Review of a minibinder design against a DUF3310 domain-containing protein

The surface covered here combines an N-terminal helix, the loop after it and a cluster of charged helices. The target is a DUF3310 domain-containing protein from Lactobacillaceae, and the sequence shown may be one domain of it.

Target sequence: MKVKLDAVLEALTFASDDGSYYYNTKTGEIQYASSEFDGDLEYEELDENPDQYIELPGPFDIDDYSIMRDFINSLPAGDQQTDLANSIRGRGAFRSFRATLDRFGITDKWYTFKDDAYRQIAIDWCNDNHIEYEE

The binder is a 90-residue minibinder, and two of its helices supply most of the contacts. On the target's first helix, E10, T13 and F14 present a mixed polar and greasy face; the loop that follows carries acidic D17 and D18. Further along lie F94, basic R95, R98 and K114, and aromatic Y111. In the starting model, binder F17, V46 and F50 pack on target F14, K24 pairs with D17 and D18, and E40 pairs with R95 and R98.

Starting binder sequence: VSESSESSESYDKLLAFLQYLYRKFRERGDDDDEAVDRLEDKLMTVVRRFKKPPKLSELAKKEFKTVMKDGKSNEELIEVLEKIIEAVKQ

Modelled complex:
């Protein structure tokens, strides 16, 4: 059974701190379980069938600051790199980073880079769990 | 087999996630600036990922951009999110 890589990427993108996404090895579907919000997977089902489900990475398993640093380091030395590096220091780092990207007009370049990084995380997760995937 | 319903399914998941964010913003107060910053980034990531936002109005996009730049209150973010949700539903 093969999972669509885009479905894994989508689940990583929608990941939240109030629930978790799971790969159902019997159906090939990605399902959501949460104690706070409605999902399509109940915790009782998970408890009764622990071998059927493989948990996807959550928001705390993905280091967005590391991805931001990698993006910054990918830029040529200059004002863009310097100002972006300064923008992620201290409070409101995400808002400051976005404002700096917008000022330099490179917001699309960042989101392409971030999507590529998340795609690699999805691939690594599949490989680590011996899940075959398709593009 | 790729079907046109895959595009429709993507919009349904987008709508569900936007409604999830709406509930989270309503349940969180303004006194957790780091949590709000992370939720704003999450919303921005989703909006940018969908390169065909056919249900977003130009006005809603403009208001969202202004609110996100100025670090507005949680209530103002909720208002913009409501406008985006309505645009996606259309």
């Amino acid at each position: 059974m093969k999972v669509k890589l885009d479905a894994v990427l989508e689940a990583l993108t929608f990941a939240s701190d109030d629930g978790s996404y799971y790969y159902n090895t019997k159906t090939g579907e990605i399902q959501y379980a949460s104690s706070e919000f409605d999902g399509d997977l109940e915790y009782e089902e998970l408890d009764e069938n622990p071998d059927q489900y493989i948990e996807l990475p959550g928001p705390f398993d993905i280091d967005d600051y590391s991805i931001m640093r990698d993006f910054i380091n990918s830029l040529p030395a200059g004002d863009q790199q310097t100002d972006l590096a300064n923008s992620i220091r201290g409070r409101g780092a995400f808002r400051s980073f976005r404002a700096t990207l917008d000022r330099f007009g490179i917001t699309d370049k960042w989101y392409t880079f971030k999507d590529d990084a998340y795609r690699q995380i999805a691939i690594d997760w599949c490989n680590d769990n011996h899940i075959e995937y398709e593009e | 087999v790729s079907e046109s319903s895959e595009s429709s399914e993507s919009y349904d998941k987008l709508l569900a996630f936007l409604q999830y964010l709406y509930r989270k913003f309503r349940e969180r107060g303004d006194d957790d600036d780091e949590a709000v910053d992370r939720l704003e980034d999450k919303l921005m990531t989703v909006v940018r990922r969908f390169k065909k936002p056919p249900k977003l109005s130009e006005l809603a996009k403009k208001e969202f951009k202004t609110v996100m730049k100025d670090g507005k209150s949680n209530e103002e973010l909720i208002e913009v999110l409501e406008k985006i949700i309505e645009a996606v539903k259309q």

All structures and binding effects described here are computed estimates, and only experiments could confirm them.

The first variant carries A16->I, R38->Y, D41->Y and M44->E. Together they are predicted to be beneficial, and the variant becomes the incumbent. D41 sits close to target D64, a like-charge clash, though it also pairs with R98 and K114. Y41 instead hydrogen-bonds to D64 and K114 and packs on M68 and F94. E44 gains a salt bridge with R98, I16 reaches Y32, and Y38 stays on F94. Removing the repulsion at D64 probably helps, but the four mutations are not separated.

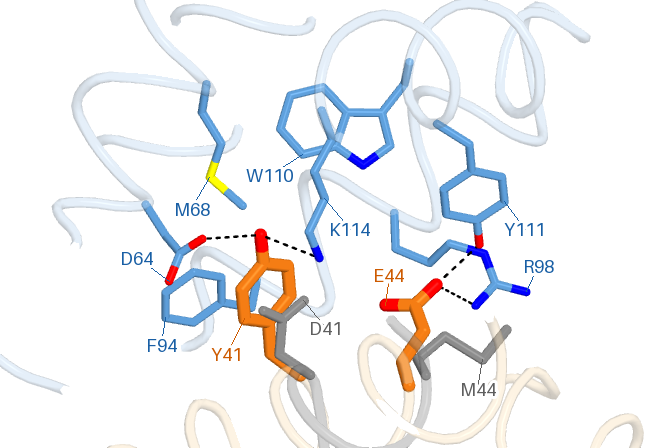
D41->Y and M44->E beside target D64, F94, R98 and K114, with old side chains gray, new ones orange and target residues blue. The close-ups each come from a single predicted structure, whose polar contacts are dashed; the description keeps to bonds found in a majority of the models.

Next come L14->I, D37->N, E44->Y and D70->Q. This variant is predicted to be deleterious, so the incumbent stays. D37 hydrogen-bonds to the backbone of target A93, F94 and R95; N37 keeps only packing on G92. Y44 still touches R98 and Y111 but cannot replace the salt bridge with R98, a loss of charge pairing that may contribute. I14 remains on F14, and Q70 makes only marginal contact.

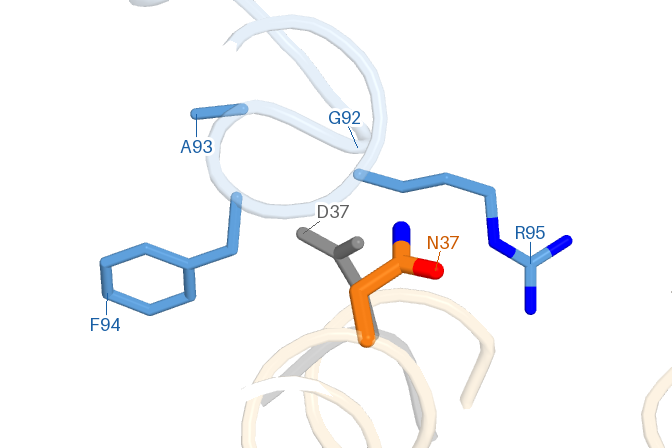
D37->N beside target G92, A93, F94 and R95.

Another variant combines I16->A, D37->S and E44->H. The prediction is neutral, and the incumbent is kept. A16 loses Y32, while H44 swaps the salt bridge with R98 for a hydrogen bond. S37 still hydrogen-bonds to the backbone of F94 and R95, so a small polar side chain seems able to do much of D37's work.

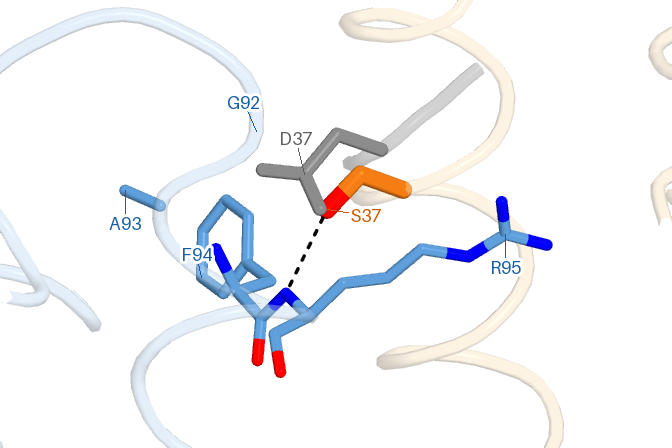
D37->S beside target G92, A93, F94 and R95.

The mutations E34->Y, Y38->H and Y41->D are tried together. They are predicted to destabilize the complex, and the incumbent stands. Y34 loses the salt bridge with R91 and the hydrogen bond to the backbone of G92. H38 still packs on F94, but D41 keeps only a salt bridge with K114, giving up the tyrosine's contacts with D64, M68 and F94. Lost aromatic surface at 41 is a plausible factor, not an isolated one.

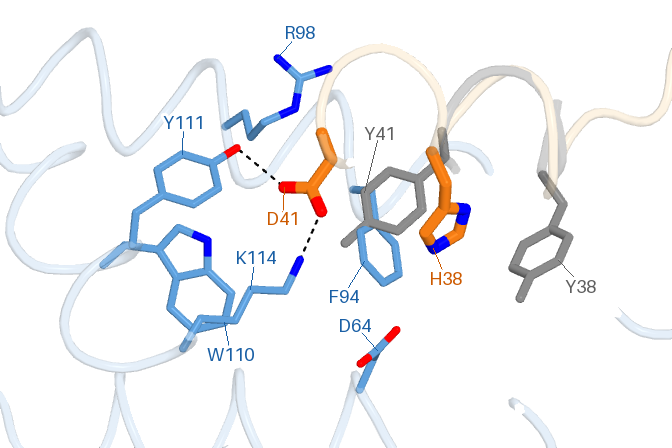
Y41->D and Y38->H beside target D64, F94 and K114, with the old binder laid onto the new pose.

V36->I, D37->W and E40->K follow. The variant is predicted to be neutral and is not carried forward. W37 packs on R95 but drops the backbone hydrogen bonds, and K40 loses its salt bridge with R95, as expected from like charges. Binder D33 and D70 now pair with R95, which may compensate. Position 36 has little contact either way.

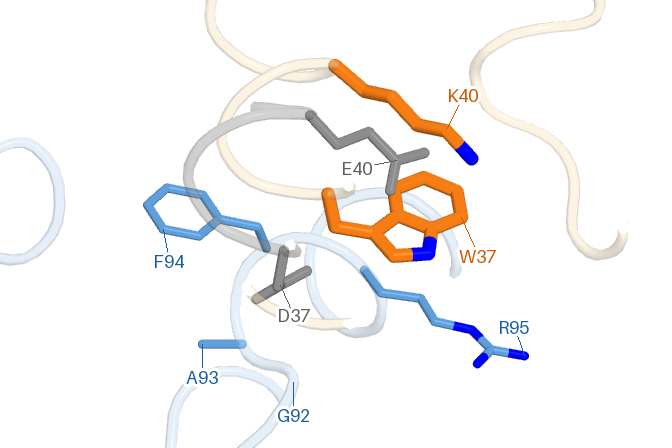
D37->W and E40->K beside target G92, A93, F94 and R95.

In the next variant the mutations are F17->Y, D37->Q and E40->N. No clear change is predicted, so the incumbent remains. Y17 keeps F14 and adds S16; Q37 retains a hydrogen bond to the backbone of R95. N40 loses the charge that paired with R95, but D33 picks up that salt bridge, again a possible compensation.

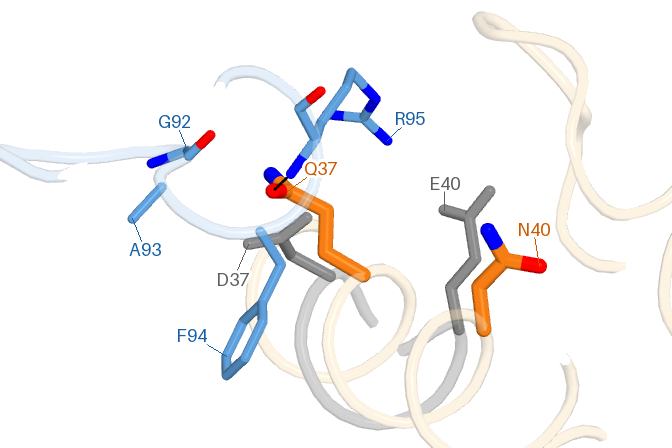
D37->Q and E40->N beside target G92, A93, F94 and R95.

D37->M, E44->Y and V46->S are then combined. This variant is predicted to be strongly deleterious, and the incumbent holds. The model gives no trustworthy placement, so new contacts cannot be read. At stake are D37's backbone hydrogen bonds, E44's salt bridge with R98 and V46's packing on F14. Replacing a greasy valine with polar serine may hurt, but the three effects cannot be separated.

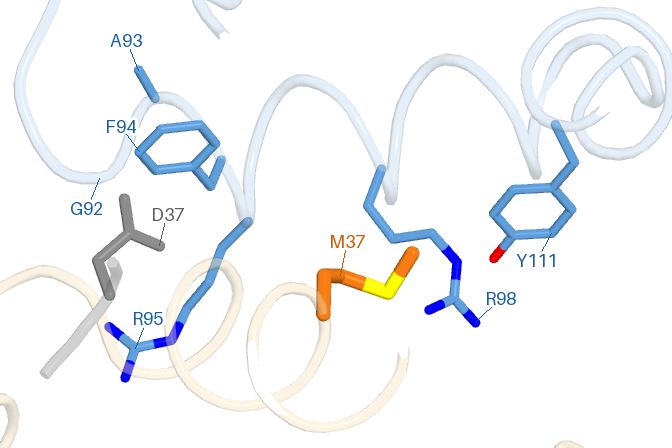
D37->M near target G92, F94, R95 and R98, with the variant laid onto the earlier design's pose.

Y20->F, E40->I and Y41->E make up the following variant. It is predicted to be deleterious; the incumbent is unchanged. F20 loses a hydrogen bond to D17, and I40 has only a faint touch on R95 where E40 formed a salt bridge. E41 pairs with K114 but returns a negative charge to the neighborhood of D64, a likely source of repulsion.

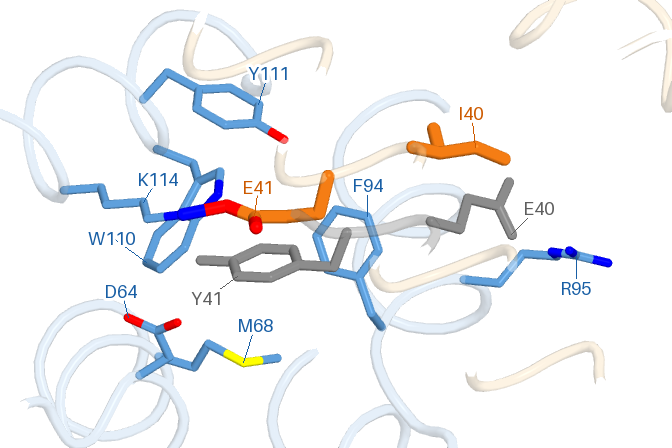
Y41->E and E40->I beside target D64, F94, R95 and K114.

The mutations K13->L, D37->S and D70->Q are introduced as a set. They are predicted to stabilize the complex, and this variant is the new incumbent. L13 keeps target F14 and Y21 and adds Y32, a greasy match to aromatic neighbors that may help. S37 packs on R95 without the backbone hydrogen bonds, while Q70 gains packing on R98. No single mutation can claim the gain.

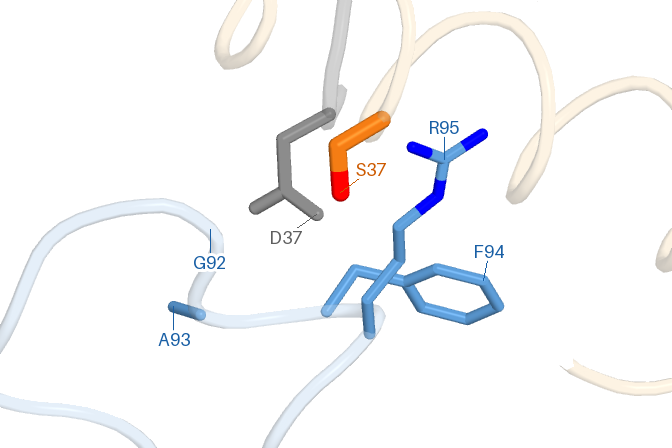
D37->S beside target G92, A93, F94 and R95.

On that background, E44->H, R49->F and M68->S are tested. The combination is predicted to be severely deleterious, and the incumbent stays. H44 loses the salt bridge with R98, F49 gives up one with D6 while gaining L9, and S68 no longer packs on Y111. Losing two charge pairs at once may matter, though the mutations are not resolved.

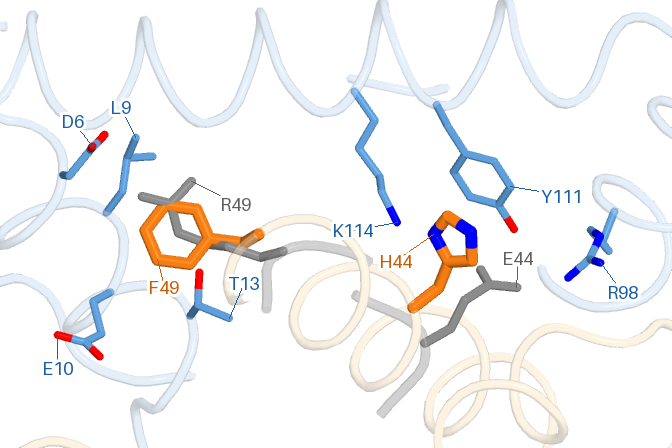
R49->F and E44->H beside target D6, L9, E10, R98 and Y111.

D12->R, L14->F and R49->F come next. This variant is predicted to be beneficial and replaces the incumbent. R12 gains a hydrogen bond to the backbone of D38, and F14 remains against target F14. F49 loses its polar contacts with D6 but packs on L9, E10 and T13. More greasy surface there may help; since R49->F also appears in the previous variant, its effect depends on its companions or is outweighed by them.

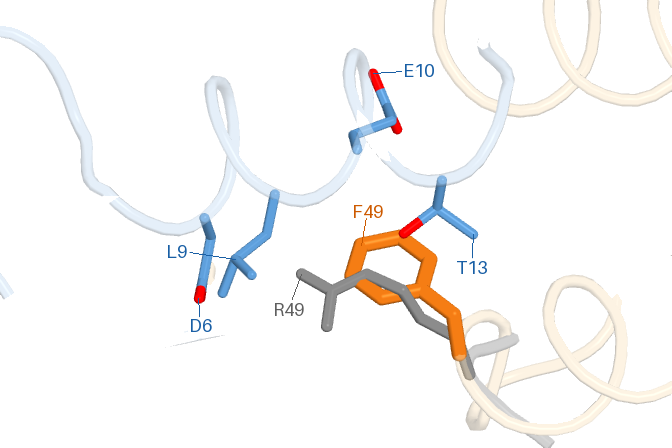
R49->F beside target D6, L9, E10 and T13.

L15->I, K42->R and V46->A are added. Their joint effect is predicted to be beneficial, and they are carried forward. R42 hydrogen-bonds to the backbone of T13 and A15, where K42 makes only slight contact. A46 stays on F14 but leaves T13, and position 15 has no steady contact. The new polar contacts at 42 are the likeliest reason, though not an isolated one.

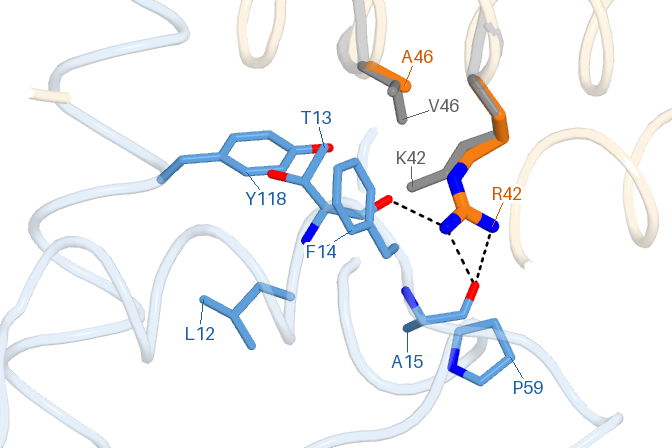
K42->R and V46->A beside target T13, F14, A15 and Y118.

A four-mutation variant has F17->L, F49->N, F50->L and N74->Q. It is predicted to be strongly destabilizing, so the incumbent remains. N49 keeps only T13 from a patch that included L9, E10 and F14; L50 barely reaches F14, while L17 still packs there. Q74 loses a hydrogen bond to R95. Reduced aromatic surface is a reasonable explanation, shared among several positions.

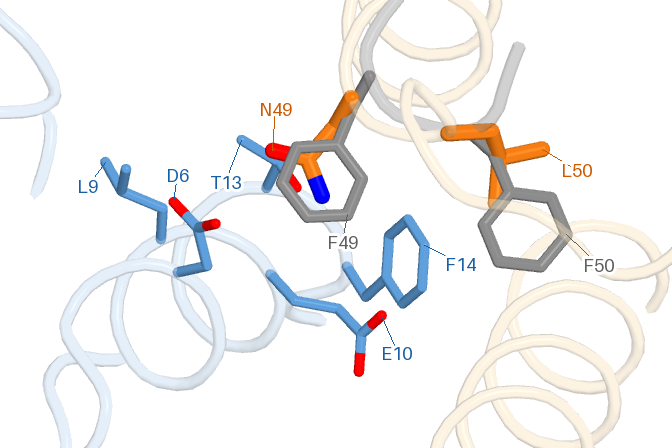
F49->N and F50->L beside target L9, E10, T13 and F14.

R23->E, E40->L and K72->Q are the next changes. The variant is predicted to be highly deleterious, leaving the incumbent in place. E23 faces target D18 with like charge instead of a salt bridge, L40 loses its pairing with R95, and position 72 loses its backbone hydrogen bond to the same residue. Charge reversal at 23 probably contributes.

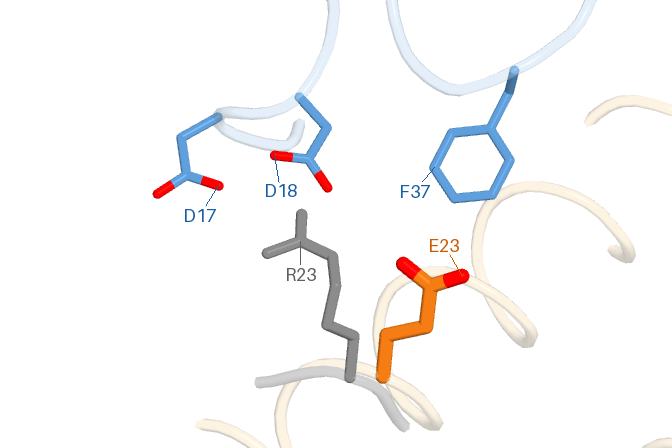
R23->E beside target D17, D18 and F37.

The following variant contains A46->T, F50->W and K72->F. A large destabilization is predicted, and the incumbent is retained. With no dependable modelled placement, the new contacts are unknown. A46 and F50 both pack on target F14 beforehand, so added bulk may crowd this area, but that remains a guess.

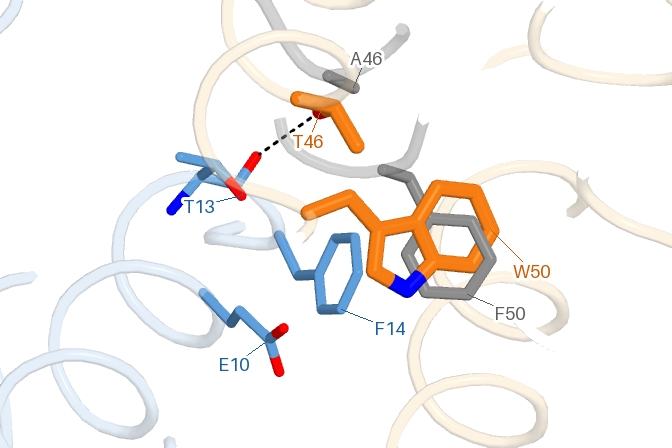
A46->T and F50->W near target E10, T13 and F14.

R12->H, K24->E and R48->N are tried together. They are predicted to be deleterious, and the incumbent stays. H12 keeps its hydrogen bond to the backbone of D38. E24 loses the salt bridge with D17, and N48 loses the one with D115 and most of its packing on Y111. Removing positive charge opposite acidic residues is the likely problem.

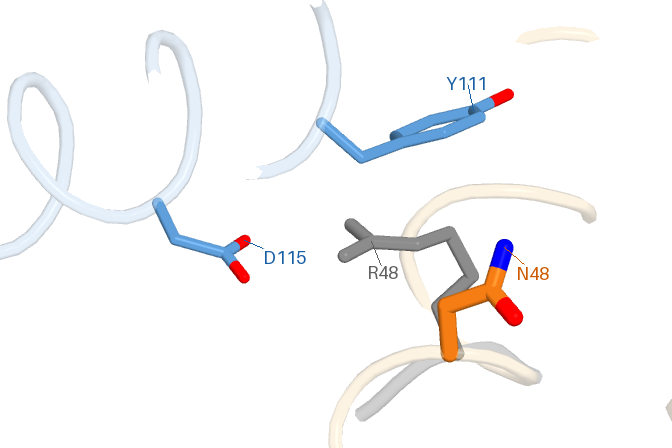
R48->N beside target Y111 and D115.

I16->P, D33->I and R42->K form another variant. The prediction is deleterious, with no change of incumbent. K42 keeps the hydrogen bonds to the backbone of T13 and A15, and I33 touches R91 and G92 as faintly as D33 does. P16 keeps Y32 but loses F37. These contacts explain little; proline's poor fit within helices is one possible cause.

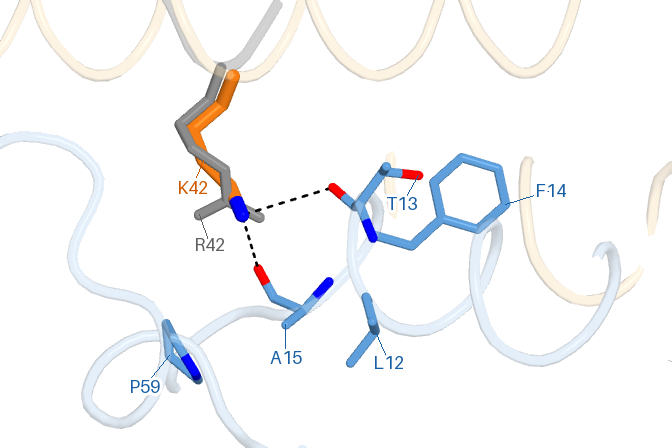
R42->K beside target T13, F14 and A15.

The last variant brings R12->N, I16->M, R42->V and F50->Y. It is predicted to be strongly deleterious, so the incumbent is kept. The modelled placement is too uncertain to show what the new side chains do. The incumbent's R12 and R42 bond to target backbone, I16 packs on Y32 and F37, and F50 packs on F14. Valine cannot supply arginine's side-chain hydrogen bonds, which may be part of the loss.

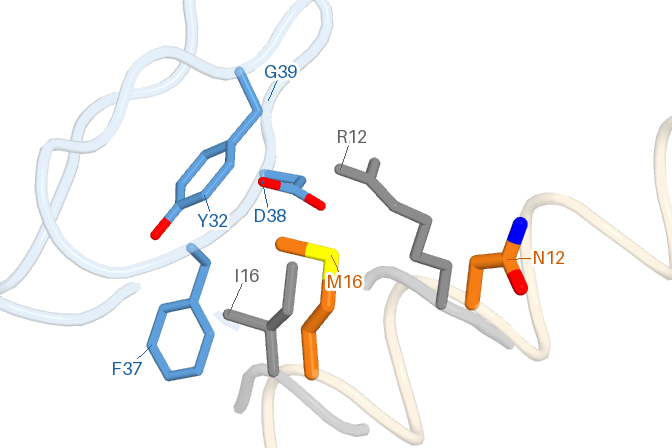
I16->M and R12->N near target Y32, F37 and D38.

The best design is therefore the incumbent set by L15->I, K42->R and V46->A, which also carries the two earlier sets of gains. It is predicted to be far better than the start.

Best binder sequence: VSESSESSESYRLFIIFLQYLYRKFRERGDDDDEAVSYLEYRLETAVRFFKKPPKLSELAKKEFKTVMKQGKSNEELIEVLEKIIEAVKQ

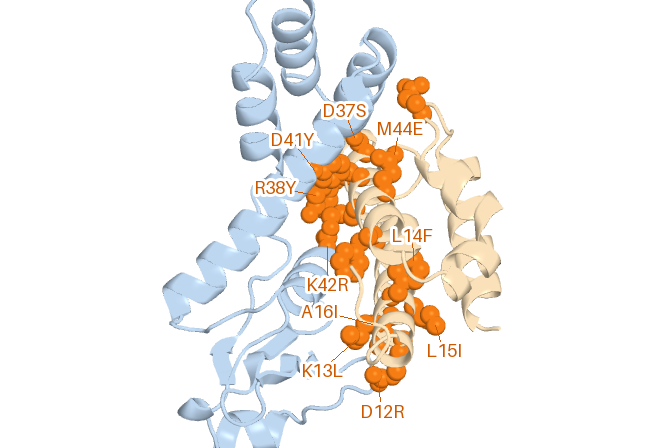
The whole complex, with the target pale blue, the binder pale orange and side chains that differ from the start shown as orange spheres.

The predictions favor a binder that surrounds target F14 with greasy and aromatic side chains: L13, F14, F17, F49 and F50, with small A46 between larger neighbors. Position 17 accepts tyrosine in a neutral variant. Leucine, tryptophan and tyrosine at 50 all occur in strongly deleterious variants, so phenylalanine is the safer choice, though never tested alone. I16 suits Y32 and F37, yet alanine there appears in a neutral variant; proline and methionine appear only in losing ones.

Charge should complement the target. R23 and K24 face D17 and D18, R48 faces D115, and E44 faces R98; acidic residues at 23 or 24 are best avoided. E40 pairs with R95, but lysine and asparagine are tolerated when D33 takes over. Y41 serves D64, F94 and K114 together, and both acidic replacements occur in losing variants.

Side chains that bond to the target's backbone also look useful: R12 at D38, and R42 at T13 and A15. Lysine at 42 preserves those bonds, so the loss in its variant may lie elsewhere. Position 37 is forgiving: serine, glutamine and tryptophan all appear in neutral variants, and serine is in the best design. Because nearly every lesson comes from combined mutations, single changes at 41, 49 and 50 would be the most informative next tests.